The target was an SMI1/KNR4 family protein from the Yersinia pseudotuberculosis complex, with the sequence: MRNIVDDLSRVGKILGYMIHPKFTGHVEQHDFGRGIGAVQPDFGDQYLEFVSLMDGFIIDGYSVYGLSNYDEVHNELFEYNDEQTNILREAPELVVDEINYLIFIGSTGTDSFVYDVRTHKWEVRDRIAIDEAYESFDSLVEFLAAQLARIKADNDL

The starting design was a 66-residue helical minibinder, with the sequence: RRYARIVERYMEKIATLPPDRADAAMQVLIRLFEAAARETDPEDLREGLRDLQRRYAAFRRRVERQ

The site on the target combined the hydrophobic residues L94, I128 and A129 with a largely acidic border. From binder helix 1, R2 formed salt bridges with target D111 and D126, R5 with E132, and R9 with D131 and E132, while Y3, I6, Y10 and I14 lay against the hydrophobic residues. Helix 2 ran from target E90, E93 and L94, past I128, to R127, and the following loop met target G109 and T110.

All structures and changes in binding described here came from computation, not experiment. Each mutant was built from and compared with the best design at that point, termed the reference, and mutations always refer to the binder.

The mutant L32->R + T40->V ranked lower than the starting design. In helix 2, L32 had only grazed target I87 and I128, whereas arginine lay against I128 and hydrogen-bonded to the backbone of R127 and I128. Valine at loop position 40 kept contact with target G109 but not T110. The new hydrogen bonds may not have repaid the cost of placing a charge beside hydrophobic residues, although this mutant did not separate the two mutations.

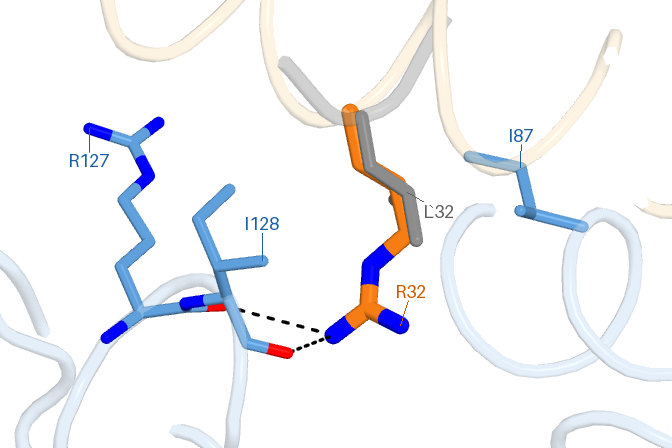
L32->R beside target I87, R127 and I128, with the old side chain in gray, the new one in orange and target residues in blue. In every panel, a dashed line is a polar contact in that particular model; only those that persist from model to model count as bonds in the text.

L17->N + E39->W was predicted to bind far worse. In the reference, loop residue L17 rested on target E93, and E39 in helix 2 formed a salt bridge with target R127. The mutant could not be placed reliably on the target. Replacing a charge partner with a bulky ring was a plausible cause, but the loop mutation could also have contributed.

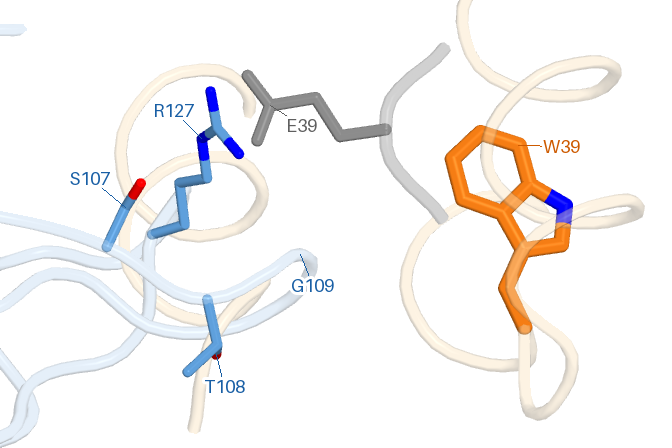
E39->W, overlaid on the reference pose, with target S107, T108, G109 and R127.

Predicted affinity decreased with R21->V + A25->G, both early in helix 2. R21 had formed a salt bridge with target E93 and a hydrogen bond to the E90 backbone, and A25 had touched target L94. No dependable pose emerged for the mutant. Valine cannot make either polar interaction, and glycine removes a methyl group and tends to destabilize helices, so either could have been responsible.

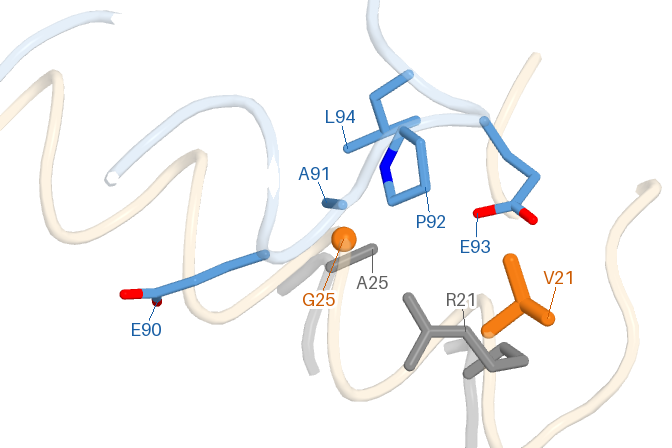
R21->V + A25->G beside the target segment from E90 to L94.

A36->M + A37->Q + D51->E + R54->E was predicted to be neutral and was not retained. In helix 2, methionine packed against target R127 and I128, which A36 had scarcely reached. Position 37 and helix 3 positions 51 and 54 had no persistent target contact before or after. Binder I6 and L32 gained contact with target I128 while Y3 lost it, suggesting that packing was redistributed without a net gain.

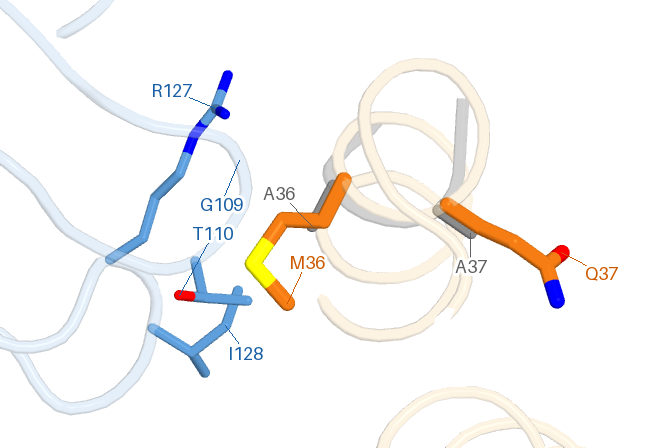
A36->M + A37->Q with target G109, T110, R127 and I128.

The single mutation A35->D left the ranking essentially unchanged, and the starting design remained the reference. Alanine at this helix 2 position made no steady contact, and aspartate only brushed target R127. The charges were complementary, but no salt bridge formed, which may explain the lack of benefit.

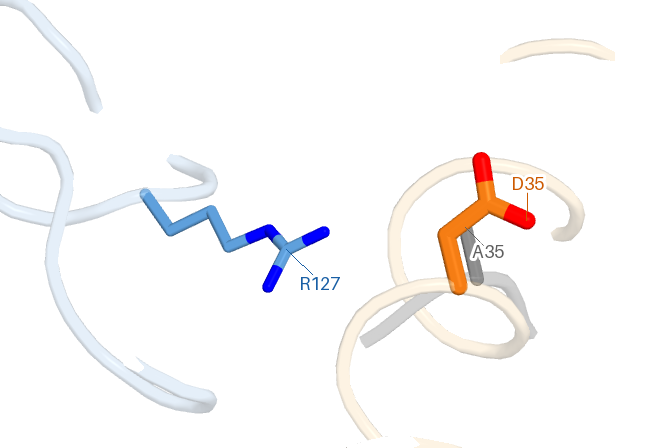
A35->D with target R127.

R5->S + L17->M + L32->K + A36->L was predicted to be deleterious. Serine removed the helix 1 salt bridge to target E132, and binder R21 and V28 lost their contacts with target E90. M17 preserved the packing on target E93, K32 made only marginal contact with R127 and I128, and L36 settled against T110, R127 and I128. The losses appeared to outweigh the added packing, though no single mutation could be blamed.

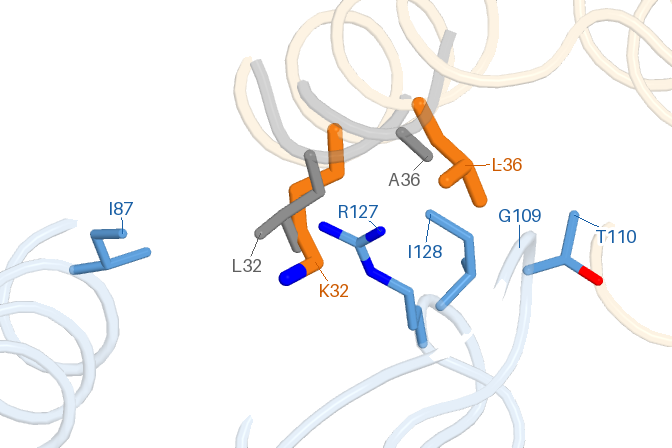
L32->K + A36->L with target I87, G109, T110, R127 and I128.

A36->V + P42->I ranked higher and became the reference. Where A36 had made only glancing contacts, valine packed against target T110, R127 and I128. Loop position 42 stayed at the fringe of target T110 with either residue. The contacts pointed to a compact hydrophobic side chain filling a gap at position 36, but an effect of removing the loop proline could not be excluded.

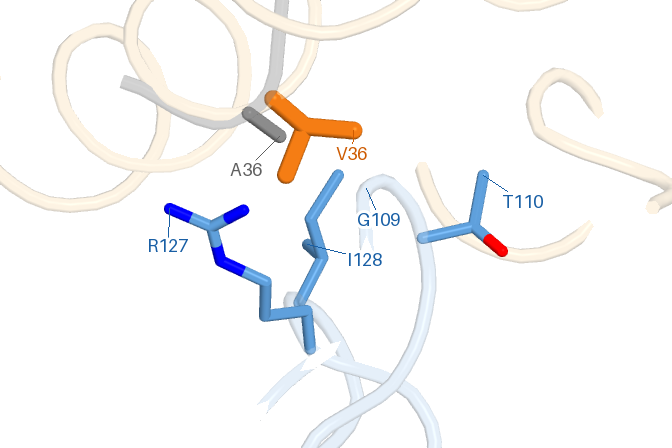
A36->V with target G109, T110, R127 and I128.

On this background, I6->F + Y10->H was predicted to bind worse. In helix 1, phenylalanine added target I128 to the A129 contact made by I6. Y10 had spanned target L94 and A129 and hydrogen-bonded to the I128 backbone, whereas histidine kept only L94. A smaller, more polar ring probably covered this hydrophobic surface less well, although the extra bulk at position 6 may also have mattered.

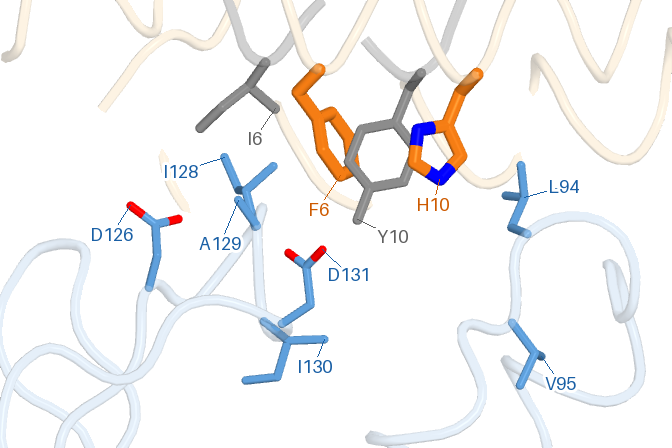
I6->F + Y10->H with target residues including L94, D126, I128 and A129.

A large decrease in predicted affinity followed R1->N + F33->R. The terminal R1 had no stable target contact, while F33 in helix 2 lay against target I128. The mutant's binding mode was too uncertain to interpret. Exchanging an aromatic ring for a charge next to I128 was the likelier cause, whether through the interface or the binder's own fold.

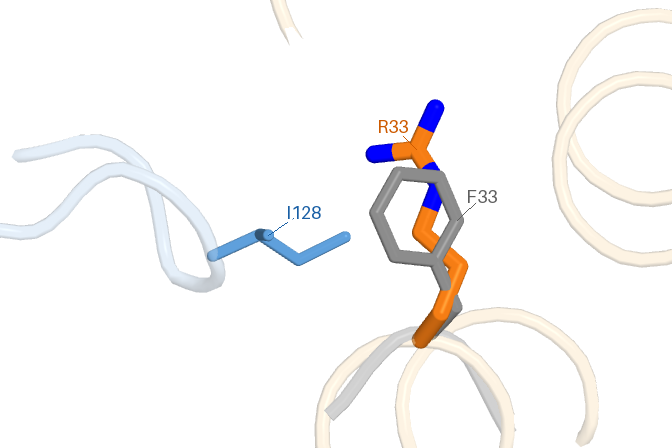
F33->R, superimposed on the reference pose, with target I128.

T40->V alone was predicted to be beneficial and was carried forward. In the reference, this loop threonine contacted only target T110, whereas valine lay against both G109 and T110. Swapping a hydroxyl for a methyl preserves the branched shape and probably suited close packing against the glycine. The result also implicated L32->R in the lower ranking of the first mutant, although the backgrounds differed.

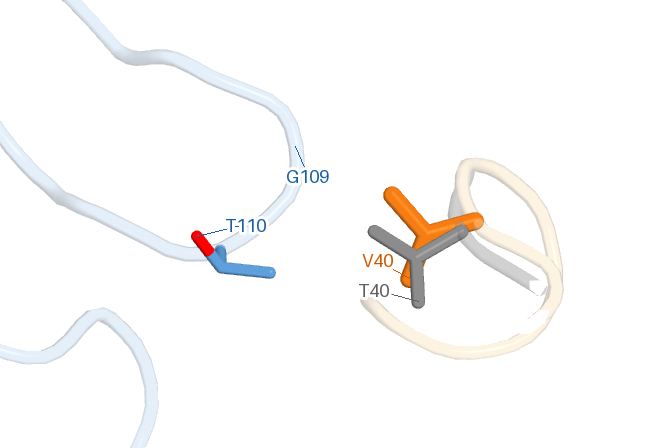
T40->V with target G109 and T110.

Y3->Q + L17->K + L29->S + E39->D ranked far lower than the new reference. Glutamine kept little of the contact between Y3 and target I128, and binder L32 also lost its packing there. K17 still lay on target E93, and D39 still paired with R127. In helix 2, L29 had skimmed target L94 and I128, and serine skimmed only L94. Reduced hydrophobic cover of I128, perhaps with a loosened binder core, offered a possible explanation.

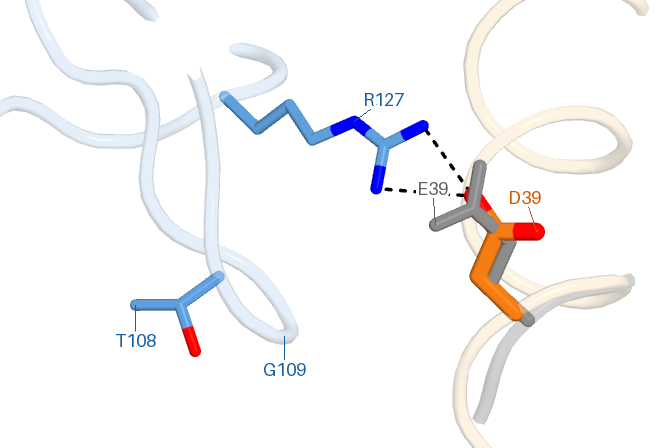
E39->D with target T108, G109 and R127.

Y10->F was predicted to be neutral and was not adopted. In the current reference, tyrosine contacted target L94 and A129 but no longer showed its hydrogen bond to the I128 backbone. Phenylalanine retained both contacts and added packing on I128, while binder R2 gained a hydrogen bond to target Y134. The hydroxyl therefore appeared dispensable when the six-membered ring was preserved.

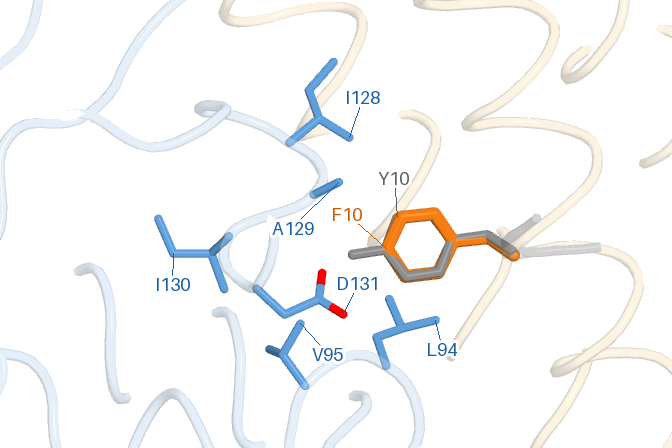
Y10->F with target residues including L94, I128 and A129.

I6->L + F33->L + V36->R + E39->Q was predicted to be strongly deleterious. In the reference, I6 contacted target A129, F33 contacted I128, V36 lay against R127 and I128, and E39 paired with R127. The model gave no reliable arrangement for the mutant complex. Adding a positive charge near target R127 while removing its acidic partner could have been unfavorable, but this could not be separated from the changes in hydrophobic shape.

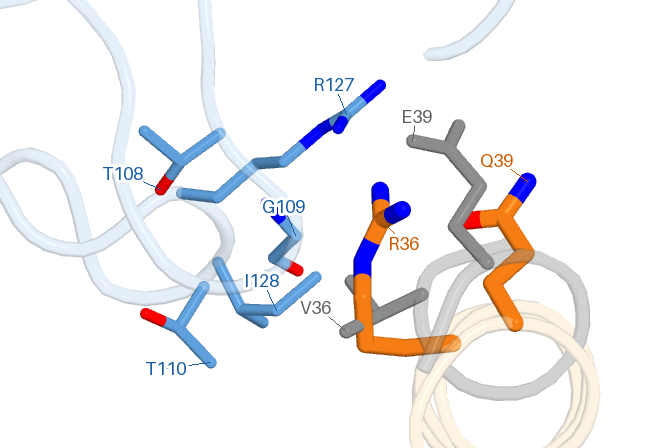
V36->R + E39->Q with target T108, G109, T110, R127 and I128.

With I6->W + Y10->L, predicted affinity decreased sharply. Tryptophan reached target I128 as well as A129, but leucine lost the contact that Y10 had made with A129 and scarcely reached L94. Binder R5 and R9 also lost their salt bridges to target E132, and R2 its hydrogen bond to the T110 backbone. Shifting bulk from position 10 to position 6 may have displaced helix 1, consistent with the earlier result for I6->F + Y10->H.

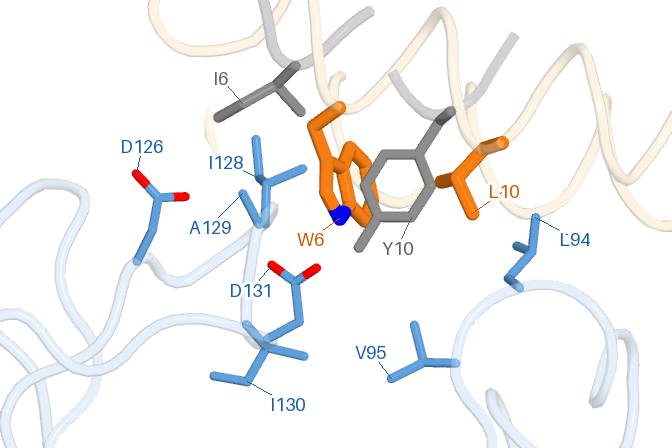
I6->W + Y10->L with target residues including L94, D126, I128 and A129.

P19->D ranked about level with the reference, which was kept. Neither proline nor aspartate at this position near the start of helix 2 engaged the target, consistent with a site outside the interface.

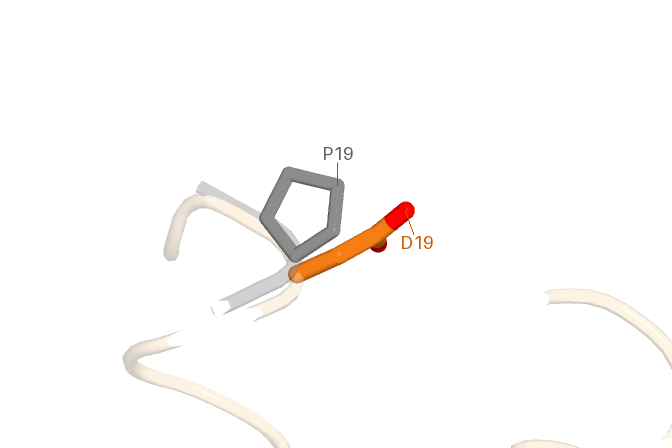
P19->D, with no target residue near enough to be drawn.

The mutant R21->L + E39->M was predicted to bind much worse. Leucine lost the salt bridge to target E93 and the hydrogen bond to the E90 backbone, retaining only a faint contact with E93. Methionine lay against target G109 and R127 but could not replace the salt bridge to R127. Nonpolar side chains thus seemed poor substitutes for the charge pairs at the two ends of helix 2, although their individual shares were unresolved.

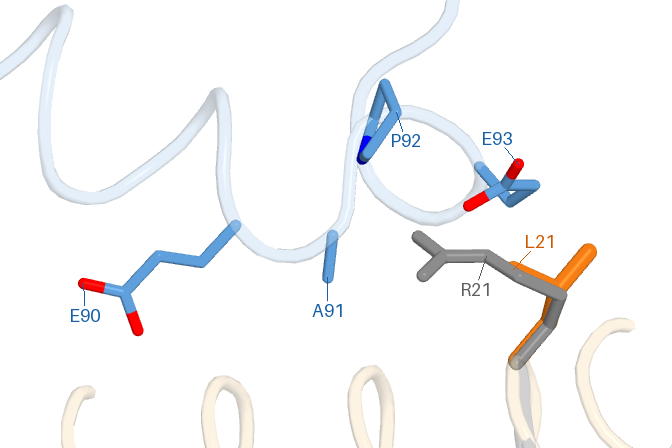
R21->L with target E90, A91, P92 and E93.

A24->M + L32->I, both in helix 2, ranked lower. Methionine remained as marginal to target E90 and A91 as alanine had been, while isoleucine added target I87 to the existing I128 contact. Helix 1 gained some interactions but lost those of R2 with the target T110 backbone, R5 with E132 and Y10 with A129. The local contacts did not explain the decline, which may have reflected this wider rearrangement.

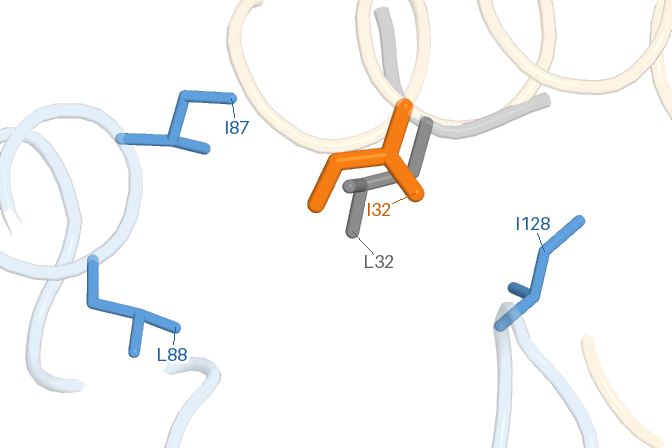
L32->I with target I87, L88 and I128.

I14->L + R21->K was predicted to be deleterious. In helix 1, leucine largely gave up the packing of I14 against target L94. Lysine maintained the salt bridge with target E93 but not the hydrogen bond to the E90 backbone. Conserving hydrophobicity and charge was apparently insufficient, suggesting a role for the shape of isoleucine, the branched hydrogen-bonding group of arginine, or both.

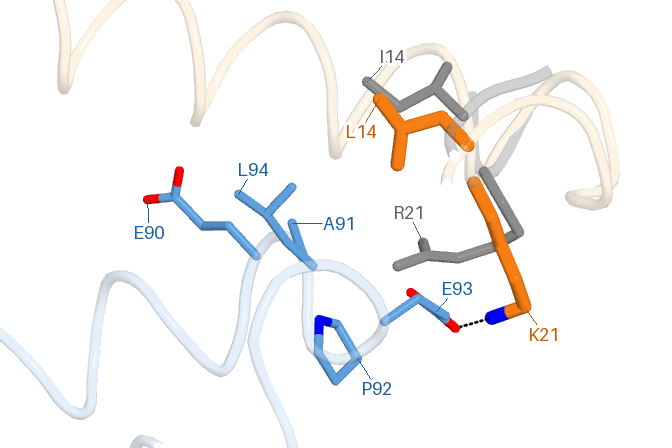
I14->L + R21->K beside the target segment from E90 to L94.

Predicted affinity increased with V7->K + Y10->F + E12->R + K13->E, and all of these helix 1 mutations were retained. F10 again added target I128 to its contacts with L94 and A129. Positions 7 and 12 stayed off the interface, and position 13 exchanged slight contacts with target L94 and D131 for one with E93. Because Y10->F alone had been neutral, the gain presumably involved the other mutations, perhaps through helix stability or a more positive charge near an acidic site. Direct contacts did not account for it.

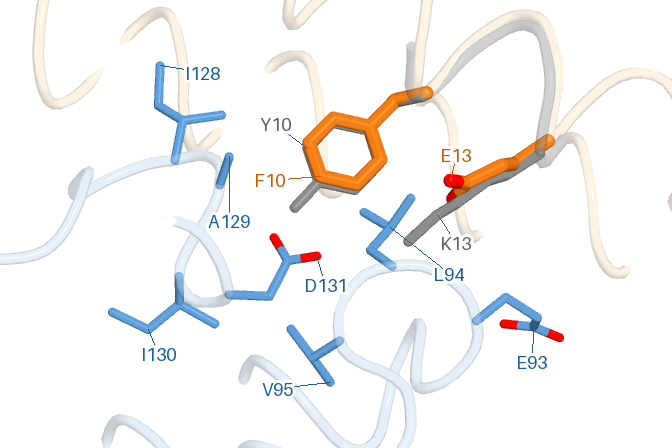
Y10->F + K13->E with target residues including E93, L94, I128, A129 and D131.

This last mutant was the best design overall and ranked far higher than the start. It carried V7->K + Y10->F + E12->R + K13->E + A36->V + T40->V + P42->I, and its interface was modelled with confidence.

Its sequence was: RRYARIKERFMREIATLPPDRADAAMQVLIRLFEAVAREVDIEDLREGLRDLQRRYAAFRRRVERQ

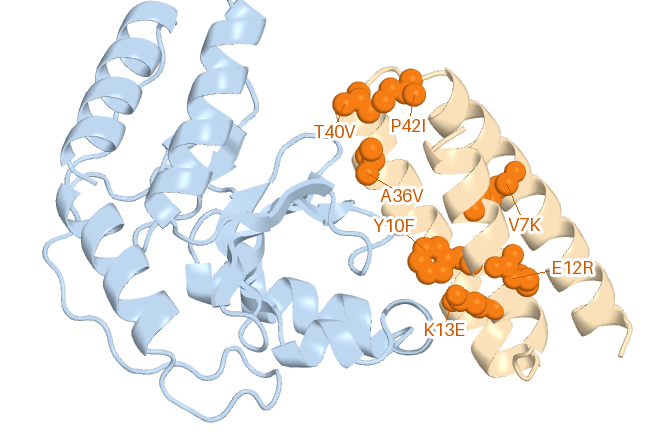
The whole final complex, with the target in pale blue, the binder in pale orange and side chains that differ from the start as orange spheres.

Taken together, the predictions favored a binder that covered target L94, I128 and A129 with closely fitting hydrophobic side chains. These were tyrosine or phenylalanine at binder position 10 and the aromatic Y3 and F33, supported by I6, I14, A25, V28 and L32. Compact valines suited positions 36 and 40, the first against target T110, R127 and I128 and the second against G109 and T110. Of the retained mutations, only T40->V was predicted to help when tested alone, so most other preferences were inferred from combinations.

Around this hydrophobic center, the predictions favored complementary charges: binder R2, R5 and R9 facing target D111, D126, D131 and E132, R31 facing E90, arginine at position 21 linking E93 with the E90 backbone, and glutamate at position 39 facing R127. The changes to avoid, judging from the lower-ranked mutants, were removal of the charges at positions 5, 21 and 39, positive residues at 32, 33 or 36, polar replacements at 3 and 29, and a larger residue at 6 combined with a smaller one at 10. Extra packing was not favored when it came at the expense of these established contacts.